A minibinder for a Neptuniibacter glyoxalase-family protein

A tryptophan on a β-strand is the landmark of this site on the glyoxalase/bleomycin resistance protein/dioxygenase from Neptuniibacter. Aromatic and charged side chains surround it, and a helical minibinder of 92 residues lies against them. All structures and binding outcomes here come from computation, and none has been measured.

Target sequence: MDFEFYAQRVFVTGFTEAVEFYSKVFSREPEFSDQSLGWAEFNLGGAKLALERLDADSDEVKELVGRFVGISLQVEDVSQSYRELVEQGVKFTGEPEKQVWGGTLAHFSDPEGNVISLFSM

Starting binder: SKEEQKIRDIYNKVRNKIKEGVEKFINDPKYSEEDKQKVREVGEEKIKKLDDEFEETLRTGGTLRAFNFKAIQLFREFYSVVQEKKREAAQQ

In silico complex, binder last:
């Protein structure tokens, strides 16, 4: 049995707005997007970030939307990316911080509070 | 239940998207009969798997989120085959 990483699923209730937000942040259109199914995929260097719509009245929204997603996206310079994204109106939980393992981290939120990390060495 | 009805809605939507995708491809005269047959076969395969997953979900009380993910993946697999055949035809 062989395992391959397919996608990190990020749950949203405002699908169109989420596609627009992530397209802007990633400076690219999704590789696949279907409004009627509420599914979009962004190819991020061989791994995918997928947007999956939940109905706003779903009992699962409280558990799955607005969470710390737990992925780190590598960029060349987190401080530069931070400045550019803040100018675009993207909210960060704090300024970039140097880590004990040598990298620098920053964390941004999408419009529904899903948190994604950026890192650079 | 409302969750069951949402599962039925997703099932019908995905099933219809696959059927329409097959019909559009096989009715386009620029594709070969061999490619049309392949698209038809993959569509039938994915619809059968979708039908089976739907029945199992209803039988076991499976969740909307789990069903939705499987249904979307079956459609994505079908879509990939269609896009491959379209790219091949465009290179002629």

The tryptophan is the target's W39. The binder's third helix runs past it and the target's F32, while lysines on the first helix reach the target's D34, S36, L37, D55 and D57. Swaps always refer to the binder. Each trial is compared with the working design, the best so far, which is initially the starting binder.

Trial 1. The model says N68S+F69M leaves binding about the same. Serine gives up a marginal contact with the target's E52, and methionine keeps the target's W39 but loses R9. The binder's K13 and Q73 also shed hydrogen bonds, so these interactions seem dispensable here. Neither swap is kept.

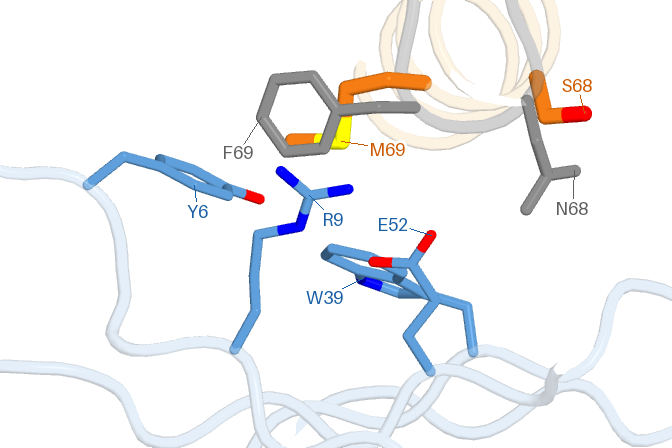
F69M and N68S near the target's Y6, R9, W39 and E52, with old side chains in gray, new ones in orange and target residues in blue. In every panel, a dashed line is a polar contact in that particular model; the text counts only contacts that most of the models share.

Trial 2. K17V+Y79F appears detrimental to predicted binding. The binder's K17 forms a salt bridge with the target's D34 and lies against L37, while Y79 rests on the target's F32. Valine cannot form that bridge, a plausible cost, but the model cannot place this variant reliably and the swaps cannot be separated. Both are dropped.

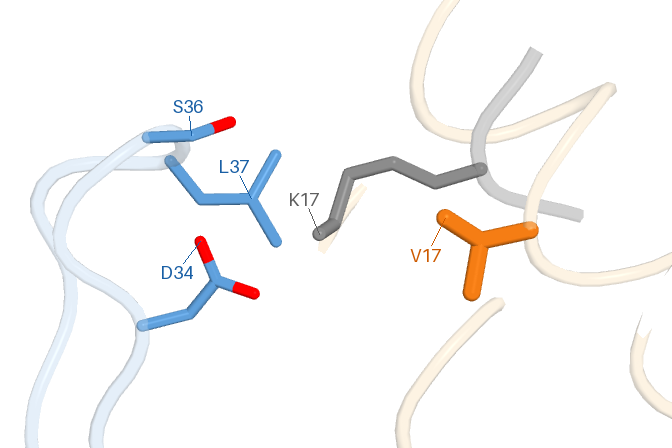
K17V beside the target's D34, S36 and L37.

Trial 3. For F75T+Y79G, predicted binding is much lower. Both original rings cover the target's F32, and the one at 75 also meets the target's L37. No dependable bound structure emerges, but threonine and glycine would presumably leave this hydrophobic patch bare, and glycine tends to destabilize helices. The working design stands.

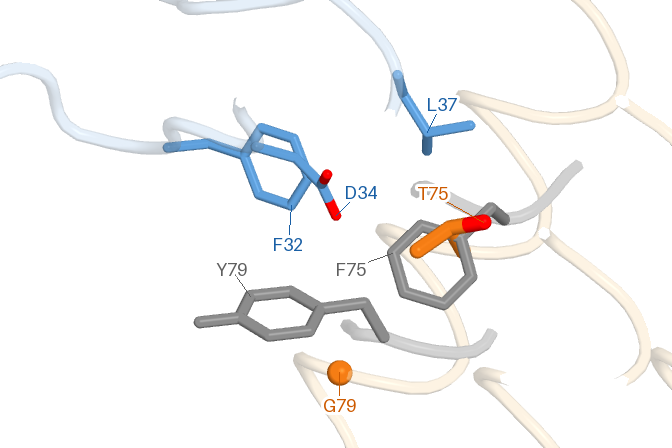
F75T and Y79G with the target's F32, D34 and L37.

Trial 4. With K6V+E33P, modelled binding is enhanced. Valine abandons the lysine's salt bridges to the target's D55 and D57, and position 33, in the second helix, makes no lasting target contact before or after. Meanwhile the binder's R65 gains a salt bridge to the target's E52 and a backbone hydrogen bond to R9. The benefit may therefore be indirect, through a small change in how the binder sits. This becomes the working design.

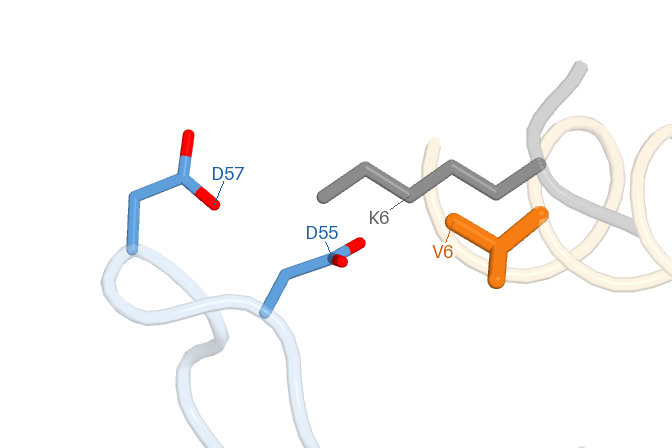
K6V near the target's D55 and D57.

Trial 5. The model says N68H+I72L+Y79E greatly weakens the interface. Histidine retains the hydrogen bond that N68 now makes to the target's E52 and adds one to the backbone of the target's L37. Leucine keeps the target's W39 and also reaches L37. Glutamate, however, only grazes the target's F32, and putting a charge where a ring covered that hydrophobic surface is the likeliest cost. None is carried forward.

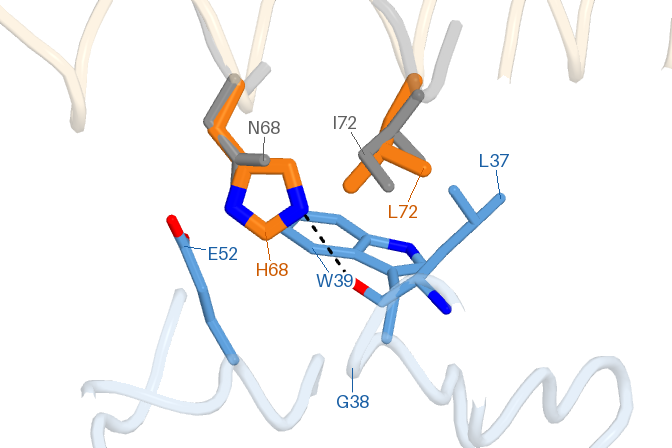
N68H and I72L among the target's L37, G38, W39 and E52.

Trial 6. K17S+L64S appears severely detrimental to predicted binding. The binder's K17 engages the target's D34, S36 and L37, whereas the binder's L64 only brushes the target's E60. Serine is probably too short to replace the lysine, and losing leucine could loosen the third helix. Both explanations are tentative, because the model finds no trustworthy placement. The pair is discarded.

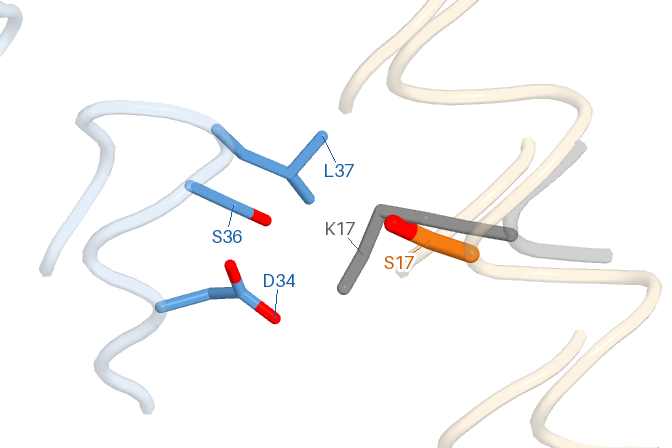
K17S beside the target's D34, S36 and L37.

Trial 7. For V6K+F69V+R76I, computed binding is higher. The restored lysine bridges to the target's D55, and valine keeps the target's R9 and W39 while releasing Y6. Isoleucine stays on the target's F32, losing a salt bridge to E41 but also removing a positive charge from near the target's K48. Compact hydrophobic side chains may suit this strand surface better, though no single swap can be credited. All three enter the working design, which retains P33.

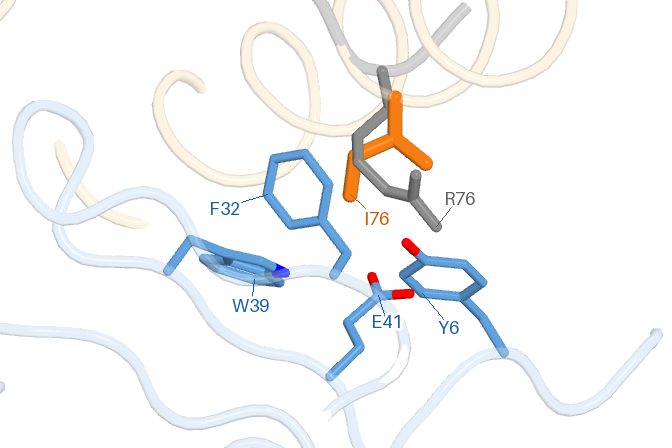
R76I with the target's Y6, F32, W39 and E41.

Trial 8. With R65L+I72F, modelled binding is diminished. The binder's R65 pairs with the target's E52 and E60 and lays its long chain against the target's L54 and L64. Leucine loses these, keeping the backbone hydrogen bond to the target's R9 and touching F11. Phenylalanine at 72 meets the target's L37 and W39, but the binder's V69 comes off W39. Lost charge pairing and crowding may both contribute, and neither swap is kept.

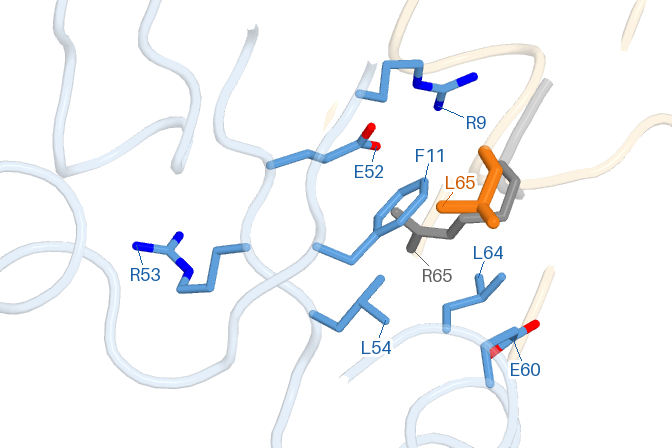
R65L amid the target's R9, F11, E52, R53, L54, E60 and L64.

Trial 9. The model says F75Y+Y79W strengthens the interface. The partners are unchanged: tyrosine lies against the target's F32 and L37, and tryptophan against F32. The broader indole may bury more of that ring, consistent with the poorer predictions for variants carrying phenylalanine, glycine or glutamate at 79, although Y75 could share the credit. Both swaps join the working design.

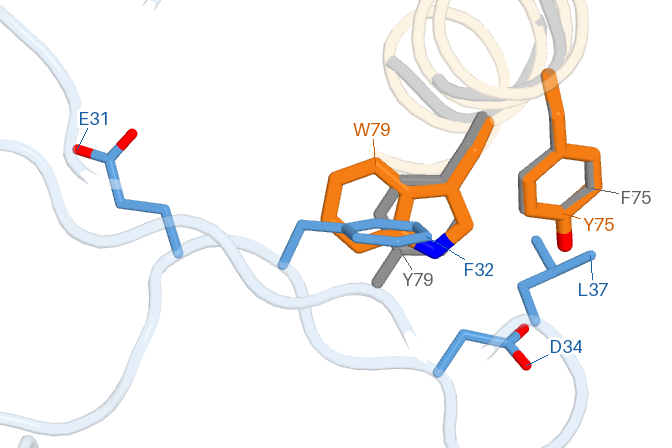
F75Y and Y79W beside the target's E31, F32, D34 and L37.

Trial 10. R65Q+I72K appears highly detrimental to predicted binding. Glutamine only skims the target's R9 and E60, forfeiting the arginine's salt bridges. Lysine hydrogen-bonds to the backbone of the target's L37 and touches W39, but the binder's V69 again loses W39. The pair removes a positive charge from an acidic patch and adds one to a hydrophobic patch, which probably suits neither. The working design is unchanged.

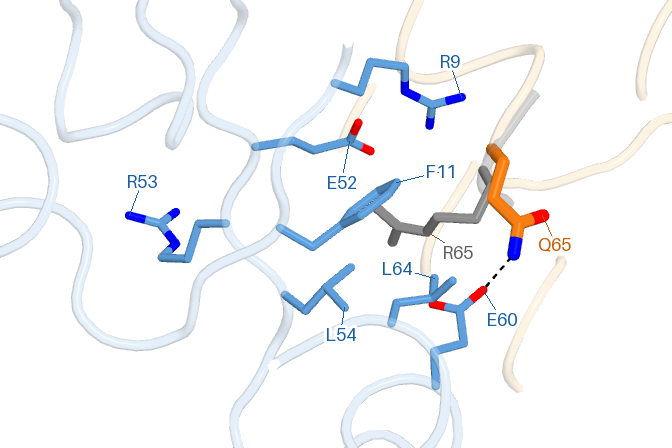
R65Q amid the target's R9, F11, E52, R53, L54, E60 and L64.

Trial 11. For K13L+L64Y+S80G, computed binding is lower. Leucine at 13 keeps the target's L37 but loses a hydrogen bond to the backbone of S36. Neither Y64 nor G80 holds a target contact, yet the binder's R65 slips off the target's L54, and I76 off the target's E41. A disturbed third helix is one possible reading. The swaps are set aside.

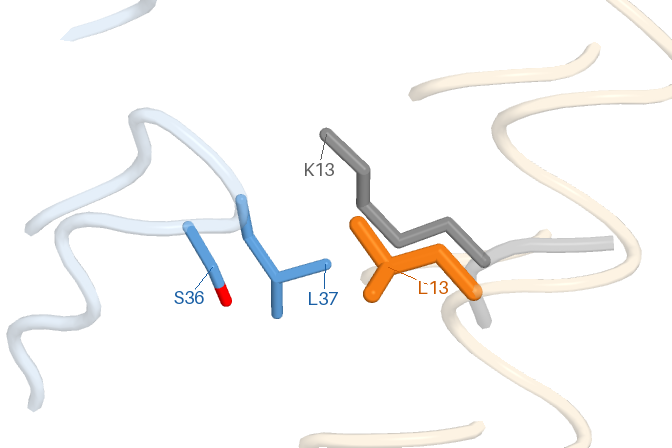
K13L next to the target's S36 and L37.

Trial 12. With K13L+Q37R, modelled binding is roughly preserved. The binder's position 37, in the second helix, stays clear of the target. Leucine at 13 again trades away the hydrogen bond to the target's S36, while removing a like charge near the target's R53. This suggests that K13L is tolerated and that the previous loss owes more to L64Y or S80G. The working design stays as it is.

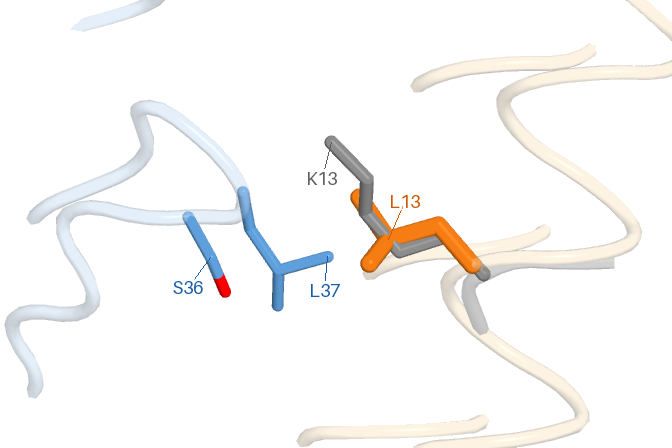
K13L with the target's S36 and L37.

Trial 13. The model says L64I+N68R weakens the interface. Isoleucine loses a faint contact with the target's E60, and arginine replaces the asparagine's hydrogen bond to the target's E52 with a salt bridge. The binder's R65, however, loses its own bridge to E52 and its close fit against the target's L54 and E60. The new arginine seems to compete with a better-placed one, and the pair is dropped.

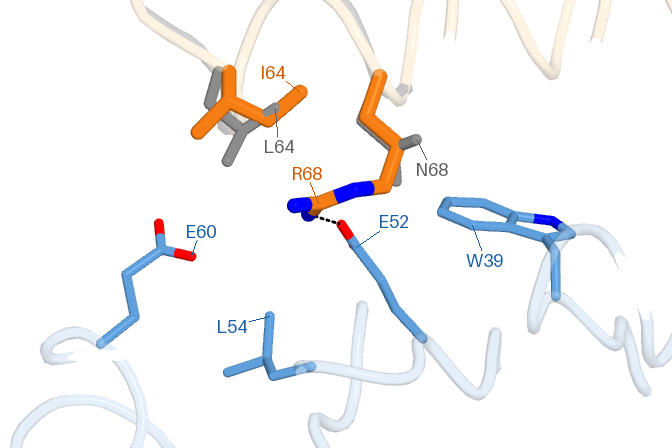
N68R and L64I near the target's W39, E52, L54 and E60.

Trial 14. Q73Y+I76T appears unfavorable for predicted binding. Tyrosine keeps the glutamine's contact with the target's Y6 and adds W39. Threonine still touches the target's F32 but no longer reaches E41. A small polar residue may cover this surface less well than isoleucine, though the added ring could also be responsible. Neither is adopted.

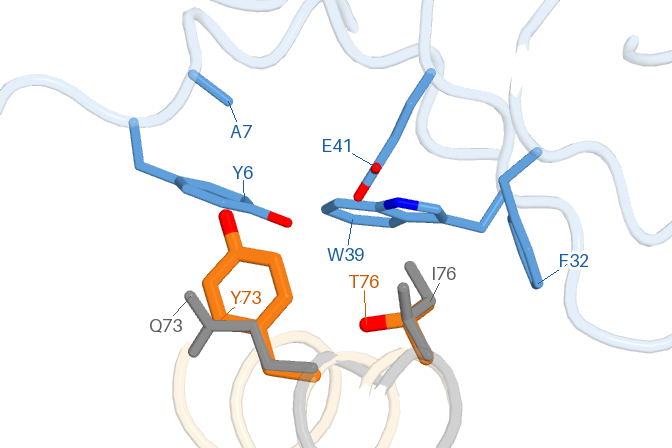
I76T and Q73Y with the target's Y6, A7, F32, W39 and E41.

Trial 15. For K17M+R65Q, computed binding is much lower. Methionine keeps the target's L37 but cannot bond to D34 or S36 as lysine does. Glutamine offers only a hydrogen bond to the target's E60. Both helices lose salt bridges at once, which probably explains the size of the drop. The working design is retained.

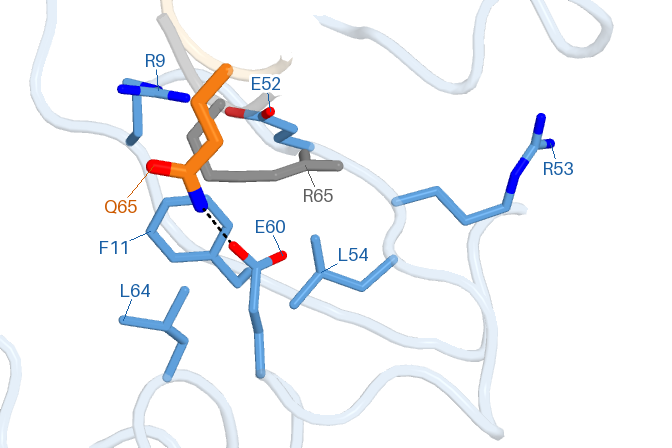
R65Q with the target's R9, F11, E52, R53, L54, E60 and L64.

Trial 16. With K13L+K17R+R65L, modelled binding is diminished. Leucine at 13 holds only the target's L37. Arginine at 17 preserves the bonds to the target's D34 and S36 but loses L37. Leucine at 65 keeps just the backbone hydrogen bond to the target's R9. Since K13L seems tolerated and K17R retains the charge, R65L is the leading suspect. None is kept.

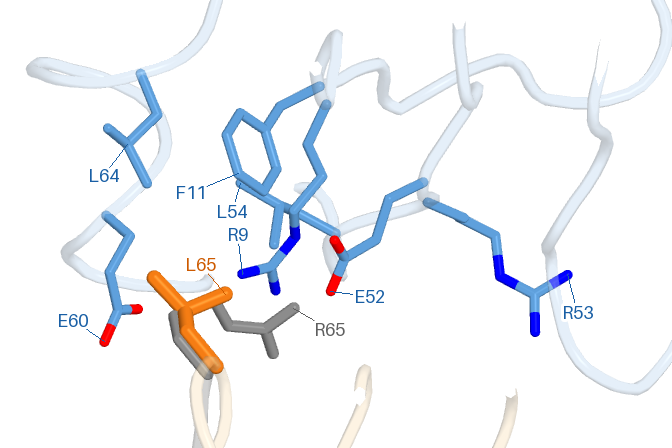
R65L with the target's R9, F11, E52, R53, L54, E60 and L64.

The best design overall is the one from trial 9, which differs from the start by E33P+F69V+F75Y+R76I+Y79W. Its predicted binding is far better than the starting binder's, and the model is confident about its interface.

Final binder: SKEEQKIRDIYNKVRNKIKEGVEKFINDPKYSPEDKQKVREVGEEKIKKLDDEFEETLRTGGTLRAFNVKAIQLYIEFWSVVQEKKREAAQQ

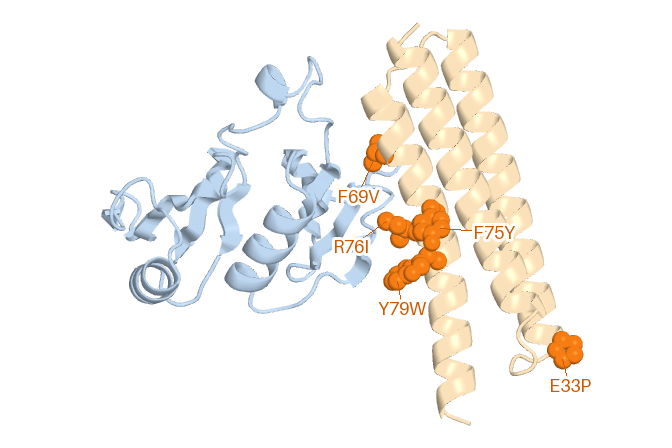
The whole final complex, with the target in pale blue, the binder in pale orange and side chains that differ from the start as orange spheres.

The predictions favor a hydrophobic stretch of the binder's third helix supported by well-placed positive charges, though every position is judged from combined swaps. The target's F32 and L37 favor aromatic cover from Y75 and W79, with I76 alongside. The target's W39 suits the compact V69 and I72. The binder's R65 serves the target's E52 and E60, with a neutral N68 beside it, and K17 serves the target's D34 and S36. Binder positions 6 and 13 look more forgiving.

The predictions argue against removing the charge at binder position 17 or 65, adding a rival arginine at 68, or placing a bulky or charged side chain at 72. They also disfavor small polar residues, glycine or glutamate over the target's F32. A new contact appears to be worth little if it displaces one of the main interactions.